# Side-chain swaps in an antibody Fv modelled against an ester cyclase

Target, an actinomycete ester cyclase (possibly a single domain of the protein): MAELSDEGSKLVRTYYEQFLTAPGDLRIADEILAPDVVFDNPISPDGIHGLPAYKEFALRWYGGFPDRVFTIDELLEQEDKVAASFTITGTHRGVFMGAAPTGERITVRGMNIFRIEEGRIKEVHAFFDPRQLLGPLGLGA

Starting Fv: VH: QVQLQQSGDDLVKPGASVKLSCKASGYTFTDYSMDWIKQRPGQGLEWIGRIYLIFNETYYNEIFKGKATLTVDISSSTAYIQLSSLSSEDSAVYFCARFSLDDIGLDYWGQGTSVTVSS VL: DIQMTQSPASLSASVGETVTITCRTSGDVFNFLAWYQQKQGKSPQLLVYNANKLADGVPSRFSGSGSVTQYTLKISSLQPEDFGNYYCQHIGFSTSTFGGGTKVEIK

Co-folded model of the target and the binder:
Amino acid sequence: MAELSDEGSKLVRTYYEQFLTAPGDLRIADEILAPDVVFDNPISPDGIHGLPAYKEFALRWYGGFPDRVFTIDELLEQEDKVAASFTITGTHRGVFMGAAPTGERITVRGMNIFRIEEGRIKEVHAFFDPRQLLGPLGLGA
Amino acid sequence: QVQLQQSGDDLVKPGASVKLSCKASGYTFTDYSMDWIKQRPGQGLEWIGRIYLIFNETYYNEIFKGKATLTVDISSSTAYIQLSSLSSEDSAVYFCARFSLDDIGLDYWGQGTSVTVSS
Amino acid sequence: DIQMTQSPASLSASVGETVTITCRTSGDVFNFLAWYQQKQGKSPQLLVYNANKLADGVPSRFSGSGSVTQYTLKISSLQPEDFGNYYCQHIGFSTSTFGGGTKVEIK
């Protein structure tokens, strides 16, 4: 039976609750992400590499969805990995991926697998249907 | 020590174009973005635009679209602004300023370049 | 685009006084607001970011506050070096806007 740790789960809760959910704080990234972090996600085909790129990615969300909420639906930790299912809600009130604000609400469900290394999030692998984000904004696949 | 060294002042004719430079040093150039700001004599600050170096994306204040073009040369750590079809209203000091994601602000500024459009 | 109304356009104050500068925005800017000081003939310098956080090296007599559409820069106990122009700035991902400026003059 794998021994459960609370340390990776605390990092991941901080990631959703303080870093991504409004109002958000880009400096949290310095505390919870590795300097060479990699973020693999459906809307960034080349991935997001390193802290500057990760903060720029987050700033796009801050601007596009100022009322955004990233809710953890389930969270499981084993060894150096954390799996979290999530729901993102928000209102499109700023430019996001080239779309002018539409006022549309988004609801995006998915999951992330996090890999923890030396007390920091080293890898984030996101799985969600990009149509749930892009469709309401009028953006094509 | 972060430094933004801007090119020397220019006197130019109406209808011409000018390209101003901003050489960055003391930090990793590609980790930050660069903004350009216009200030006419005795007037306030006008944001011209921002170039994000990581994703090579450029955004302009609507009133400067068609007037200003922002570029970078990564190998020389230099940002540029080109101003086209110059008129007396373009006579101003032009600043470059580093956009910081840590502060979400313009944390270091160049000394400014004065452009004077002669009549 | 967010429009910025900065007030007053100018004020006169004595050394040691406390002054307040206000920036009103046309929509919620979610605390993405900065304050700058510009002394005559010089480049602007960042004072406050994220509405209420002091930039490195800025004296504690400067403070920012506010939320939603109304933001304030306060200068407590004005010093001779504090006279000059002050600007607020809304900072978005794809656009940015400066306020009209406030000239702080010695009385």
């Amino acid at each position: 039976m794998a021994e459960l740790s609370d340390e990776g789960s605390k990092l991941v809760r901080t990631y959703y609750e303080q870093f991504l959910t409004a109002p958000g704080d880009l400096r949290i990234a310095d505390e919870i992400l590795a300097p060479d972090v990699v973020f693999d996600n459906p809307i960034s085909p080349d991935g997001i590499h390193g802290l500057p790129a990760y903060k720029e990615f987050a700033l796009r969300w801050y601007g596009g969805f100022p009322d955004r909420v990233f809710t953890i639906d389930e969270l499981l930790e084993q060894e150096d990995k954390v799996a979290a299912s999530f729901t993102i809600t928000g209102t499109h009130r700023g430019v996001f991926m080239g779309a002018a604000p539409t006022g549309e609400r988004i609801t995006v469900r998915g999951m992330n697998i996090f890999r923890i290394e030396e007390g920091r999030i080293k890898e984030v692998h996101a799985f969600f249907d990009p149509r749930q984000l892009l469709g309401p904004l009028g953006l094509g696949a | 020590q972060v430094q933004l060294q801007q090119s020397g002042d220019d006197l130019v004719k109406p209808g011409a174009s000018v390209k101003l430079s901003c050489k960055a040093s003391g930090y990793t150039f590609t980790d930050y973005s660069m903004d350009w700001i216009k200030q006419r004599p005795g007037q306030g600050l006008e944001w011209i635009g921002r170039i994000y170096l990581i994703f090579n994306e450029t955004y302009y204040n609507e009133i400067f679209k068609g007037k200003a073009t922002l570029t970078v040369d990564i190998s020389s750590s230099t940002a540029y602004i080109q101003l086209s079809s110059l008129s007396s209203e373009d006579s101003a000091v032009y600043f470059c300023a580093r956009f910081s994601l840590d502060d979400i602000g313009l944390d270091y500024w160049g000394q400014g370049t004065s452009v004077t459009v002669s009549s | 685009d967010i429009q910025m109304t900065q007030s007053p356009a100018s004020l006169s104050a004595s050394v040691g006084e406390t002054v307040t500068i206000t920036c009103r925005t046309s929509g919620d800017v979610f605390n993405f607001l900065a304050w700058y000081q510009q002394k005559q003939g010089k480049s602007p310098q960042l004072l406050v970011y994220n509405a209420n956080k002091l930039a490195d090296g800025v004296p504690s007599r400067f403070s920012g506050s506010g939320s939603v559409t109304q933001y304030t820069l306060k200068i407590s106990s004005l010093q001779p070096e504090d006279f000059g122009n002050y600007y607020c700035q809304h900072i978005g991902f794809s656009t940015s806007t400066f306020g009209g400026g406030t000239k702080v003059e010695i009385k």

The site centred on a target helix bearing Pro52, Ala53, Lys55, Glu56, Phe57, Leu59, Arg60, Tyr62 and Gly63. It extended to helical residues Leu26, Arg27 and Asp30, and to loop residues Ile48, Pro66, Arg93 and Val95.

Antibody residues carry the prefix VH or VL, and numbering is sequential along each chain. All structures and changes in binding described here were computed, not measured experimentally. Each mutant was built from the running best and compared with it.

## The heavy-chain loops

VH D103L was predicted to bind far more weakly than the starting design. VH Asp103, in CDR-H3, had formed a salt bridge with target Arg27, and the mutant yielded no reliable pose. Leucine is similar in size but uncharged, so losing the ion pair was the likely cause.

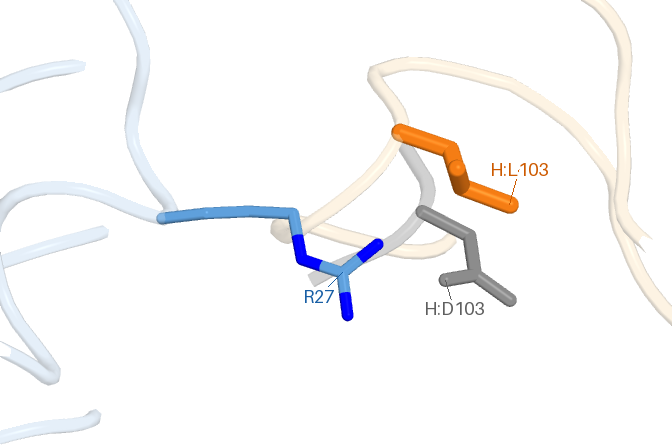
VH D103L beside target Arg27, with the old side chain in gray, the new one in orange and target residues in blue. In every panel, a dashed line is a polar contact in that particular model; some don't hold up in repeat predictions, and the text doesn't count them.

With VH L101K, the modelled interaction became much weaker. VH Leu101, also in CDR-H3, had rested against target Leu26, Lys55, Glu56 and Leu59, and the lysine mutant could not be placed with confidence. A positive charge was probably ill suited to a spot bordered by leucines and another lysine, even with Glu56 nearby.

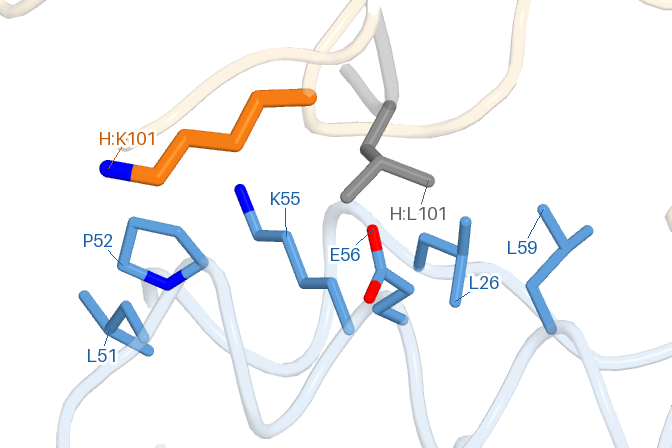
VH L101K laid onto the earlier design's pose, with target Leu26, Lys55, Glu56 and Leu59 among the residues drawn.

VH F55Y was expected to reduce affinity sharply. The CDR-H2 phenylalanine had lain against target Ile48, Ala53, Glu56 and Arg60, whereas the tyrosine mutant had no dependable binding geometry. The added hydroxyl may have lacked room or a hydrogen-bonding partner there. The starting design remained the running best.

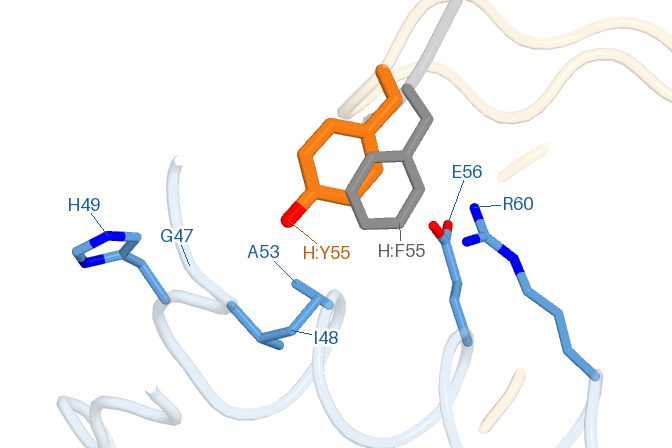
VH F55Y with nearby target residues, including Ile48, Ala53, Glu56 and Arg60.

## Around target Val95 and the central helix

VL S94D was expected to enhance affinity and became the running best. Serine and aspartate at this CDR-L3 position both touched target Val95, while a backbone hydrogen bond from VH Asp102 to target Arg27 disappeared. These contacts did not account for the gain.

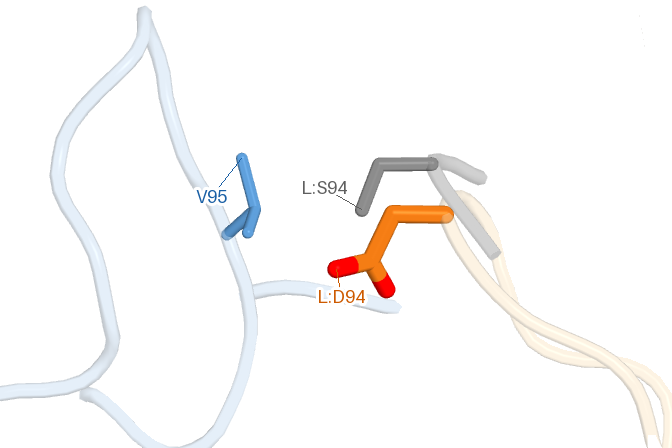
VL S94D next to target Val95.

The modelled interaction grew stronger with VH Y52N, which was carried forward alongside VL S94D. In CDR-H2, the tyrosine had simply leaned on target Glu56, whereas asparagine hydrogen-bonded to it. VH Asp102 also gained contact with target Arg27, and VL Phe32 with target Gly63. An amide is a good donor for a carboxylate, and its smaller size may have let the Fv settle closer.

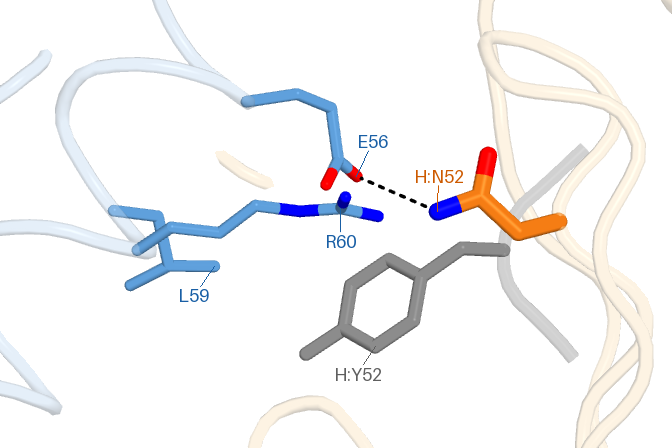
VH Y52N with target Glu56, Leu59 and Arg60.

On this new background, VH L101K was predicted to bind more weakly. The leucine here contacted target Lys55 and Glu56; lysine lay against Pro52 and Lys55 instead, and VH Ile104 lost its contact with target Leu26. No salt bridge to Glu56 appeared, which again suggested that the position suited a nonpolar side chain better than a cation.

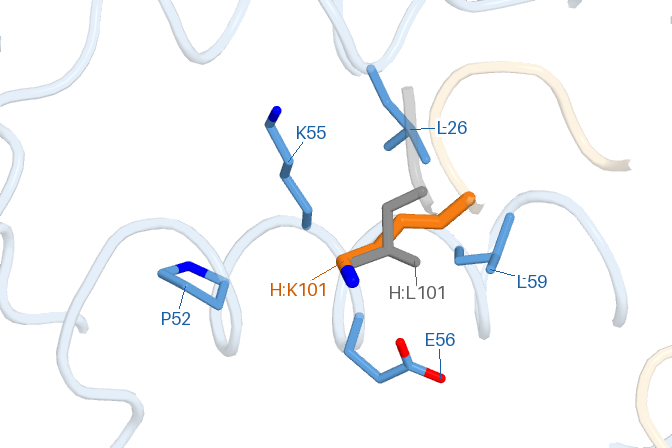
VH L101K among target Leu26, Pro52, Lys55, Glu56 and Leu59.

VH N52H was expected to hurt considerably. Histidine kept a hydrogen bond to target Glu56 and also pressed against that residue, but VL Phe32 no longer reached target Gly63. The bulkier ring may have shifted the fit across the interface.

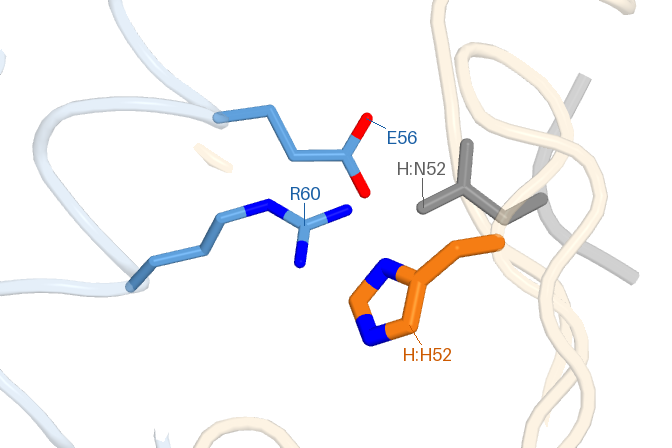
VH N52H with target Glu56 and Arg60.

## The charged rim and the hydrogen-bonding positions

A large loss of affinity was predicted for VL Y49Q. This framework tyrosine had hydrogen-bonded to target Arg27, whereas glutamine made no consistent contact with the target. New contacts of VH Leu101 with target Pro52 and VH Asp103 with Arg27 did not compensate. Glutamine can form hydrogen bonds, but presumably lacked the reach and rigidity of tyrosine.

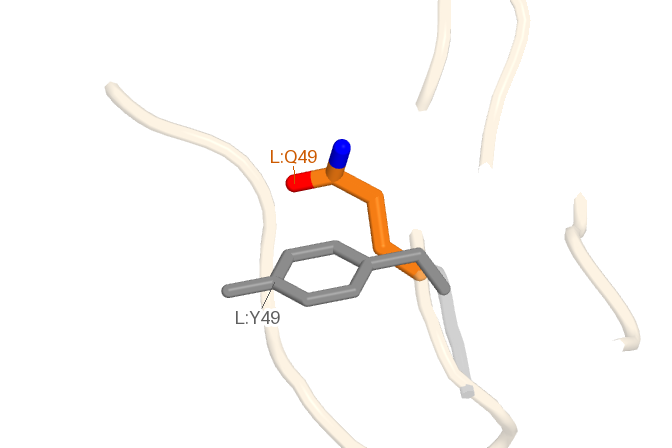
VL Y49Q, with the old binder laid onto the new pose and no target residue near enough to draw.

VH N52S left the modelled interaction much weaker. Serine still hydrogen-bonded to target Glu56, and VL Phe93 gained a contact with the same glutamate, so the contacts offered no clear explanation. Together with the histidine mutant, this suggested that a hydrogen bond alone was insufficient and that the length and shape of asparagine mattered.

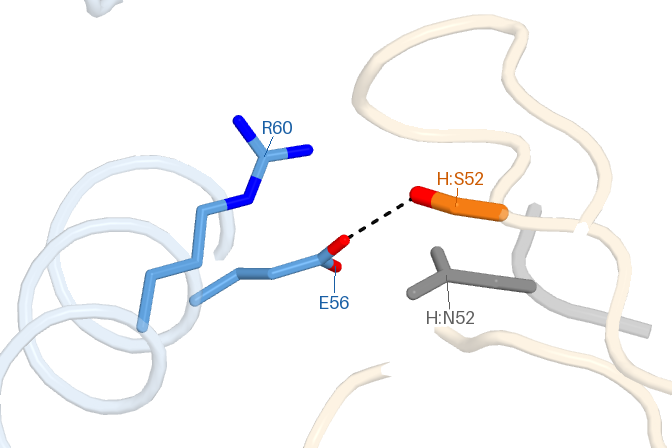
VH N52S with target Glu56 and Arg60.

The reversion VL D94S was expected to reduce affinity. Either residue only grazed target Val95, and the mutant added a contact between VH Leu101 and target Pro52. Aspartate was thus preferred in both directions of the swap, perhaps through longer-range electrostatics, although no charged partner was identified.

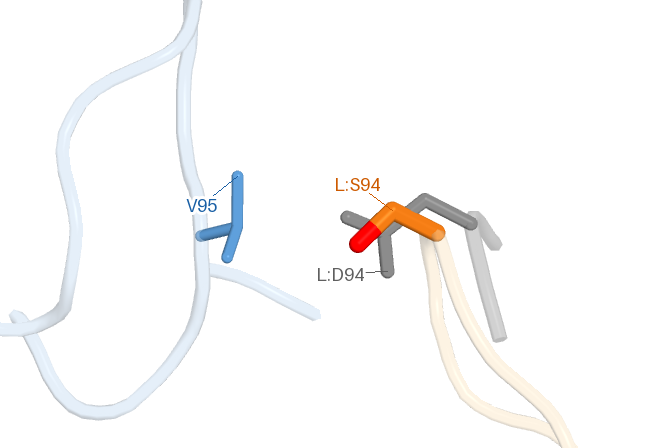
VL D94S next to target Val95.

VH D102E was predicted to bind more weakly. The CDR-H3 aspartate had formed a salt bridge with target Lys55 and touched Arg27, while sitting near the like-charged Asp30. Glutamate retained the bridge and was no longer close to Asp30, but lost the Arg27 contact; VH Leu101 again picked up target Pro52. The shorter acid apparently fitted better between the basic residues despite its acidic neighbour.

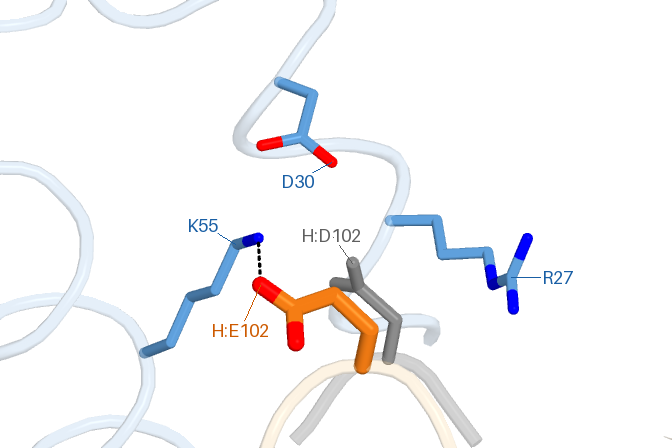
VH D102E with target Arg27, Asp30 and Lys55.

## Around target Leu59 and Arg60

The swap VH F99L was expected to hurt substantially. VH Phe99 in CDR-H3 had packed against target Leu59, but leucine held no stable contact with the target, and VL Phe32 lost target Gly63. Nonpolar character alone seemed inadequate without the reach of the ring. The running best still carried only VH Y52N/VL S94D.

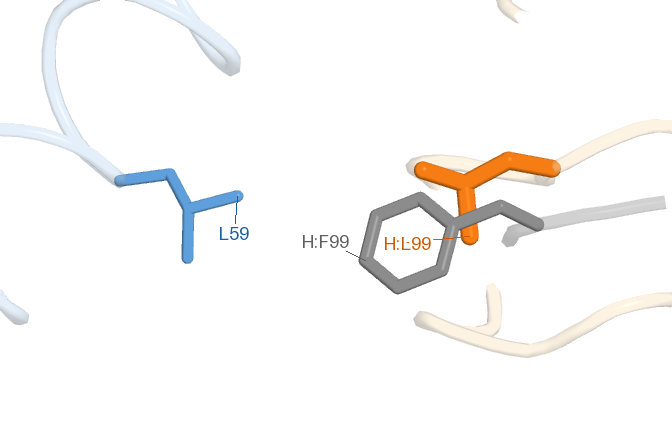
VH F99L beside target Leu59.

VL S96G was predicted to bind far more tightly and joined the running best. Neither serine nor glycine at this CDR-L3 position had a lasting contact with the target, but VH Tyr59 gained a hydrogen bond to target Arg60. The effect was presumably indirect: removing the side chain may have freed space or allowed a backbone conformation that repositioned neighbouring loops.

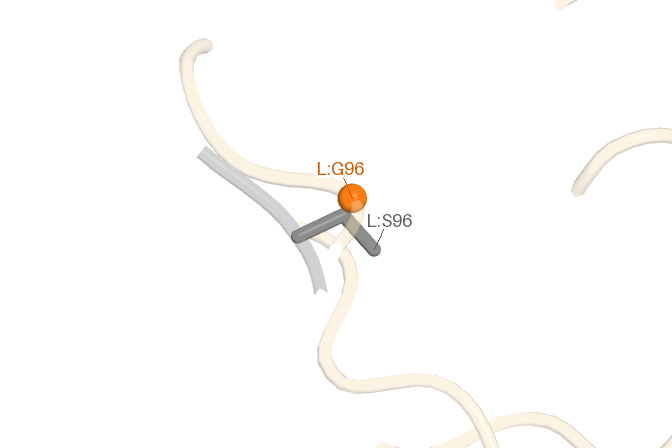
VL S96G, with no target residue within drawing distance.

With that glycine in place, VH N52H made the modelled interaction weaker. Histidine now touched target Glu56 without the hydrogen bond that asparagine had made. VH Tyr59 lost its bond to target Arg60, VH Leu101 lost target Leu26, and VL Phe93 moved from target Val95 to Glu56, while VL Asp94 gained contact with Val95. As before, the ring appeared to disturb the fit well beyond its own position.

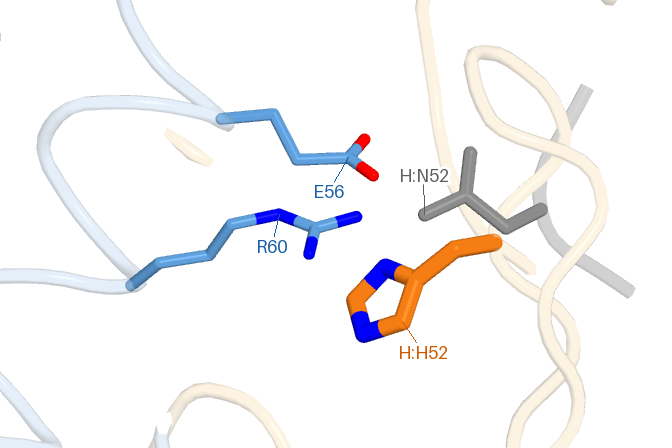
VH N52H with target Glu56 and Arg60.

VL F32W was expected to lower affinity. The CDR-L1 phenylalanine had covered target Tyr62 and Gly63, whereas tryptophan contacted Tyr62 and Leu59, and VH Leu101 lost its own contact with target Leu59. The larger indole may have displaced existing packing instead of adding to it.

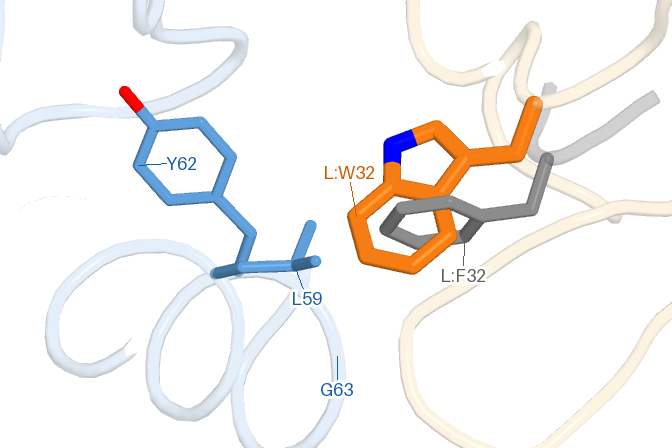
VL F32W with target Leu59, Tyr62 and Gly63.

## The resulting interface

The best design overall carried VH Y52N/VL S94D/VL S96G. It was predicted to bind far more tightly than the starting Fv, and its interface was modelled with confidence.

Final Fv: VH: QVQLQQSGDDLVKPGASVKLSCKASGYTFTDYSMDWIKQRPGQGLEWIGRINLIFNETYYNEIFKGKATLTVDISSSTAYIQLSSLSSEDSAVYFCARFSLDDIGLDYWGQGTSVTVSS VL: DIQMTQSPASLSASVGETVTITCRTSGDVFNFLAWYQQKQGKSPQLLVYNANKLADGVPSRFSGSGSVTQYTLKISSLQPEDFGNYYCQHIGFDTGTFGGGTKVEIK

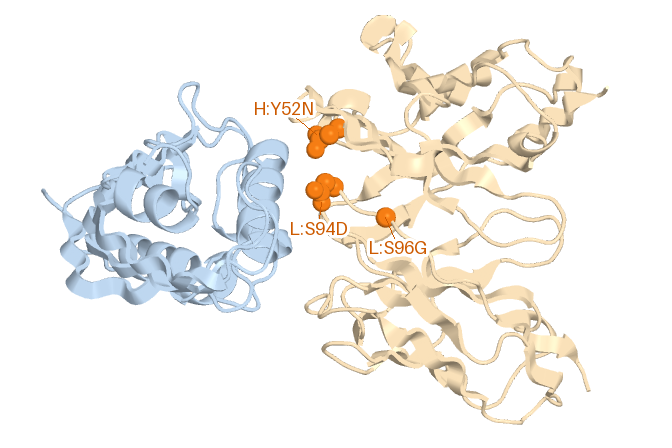
The whole final complex, with the target in pale blue, the binder in pale orange and side chains that differ from the start as orange spheres.

The predictions favored closely fitted nonpolar side chains along the central helix: VH Phe55 against target Ile48 and Ala53, VH Phe99 against Leu59, VH Leu101 against Leu26 and Leu59, and VL Phe32 over Tyr62 and Gly63. VH Ile54, VH Ile104, VL Phe30 and VL Phe93 extended this packing but were never varied.

Around that core, the models favored short acids at VH 102 and VH 103 for target Lys55 and Arg27, tyrosine at VL 49, and asparagine at VH 52 for target Glu56. Target Arg60 paired with VH Glu57 and VH Tyr59, neither of which was swapped. In CDR-L3, aspartate at VL 94 and glycine at VL 96 were preferred to serine despite little or no direct contact.

The predictions argued against a positive charge at VH 101, removing the charge at VH 103 or lengthening the acid at VH 102. They also disfavored seemingly conservative swaps: an added hydroxyl at VH 55, a larger ring at VL 32, loss of the ring at VH 99 or VL 49, and histidine or serine in place of asparagine at VH 52.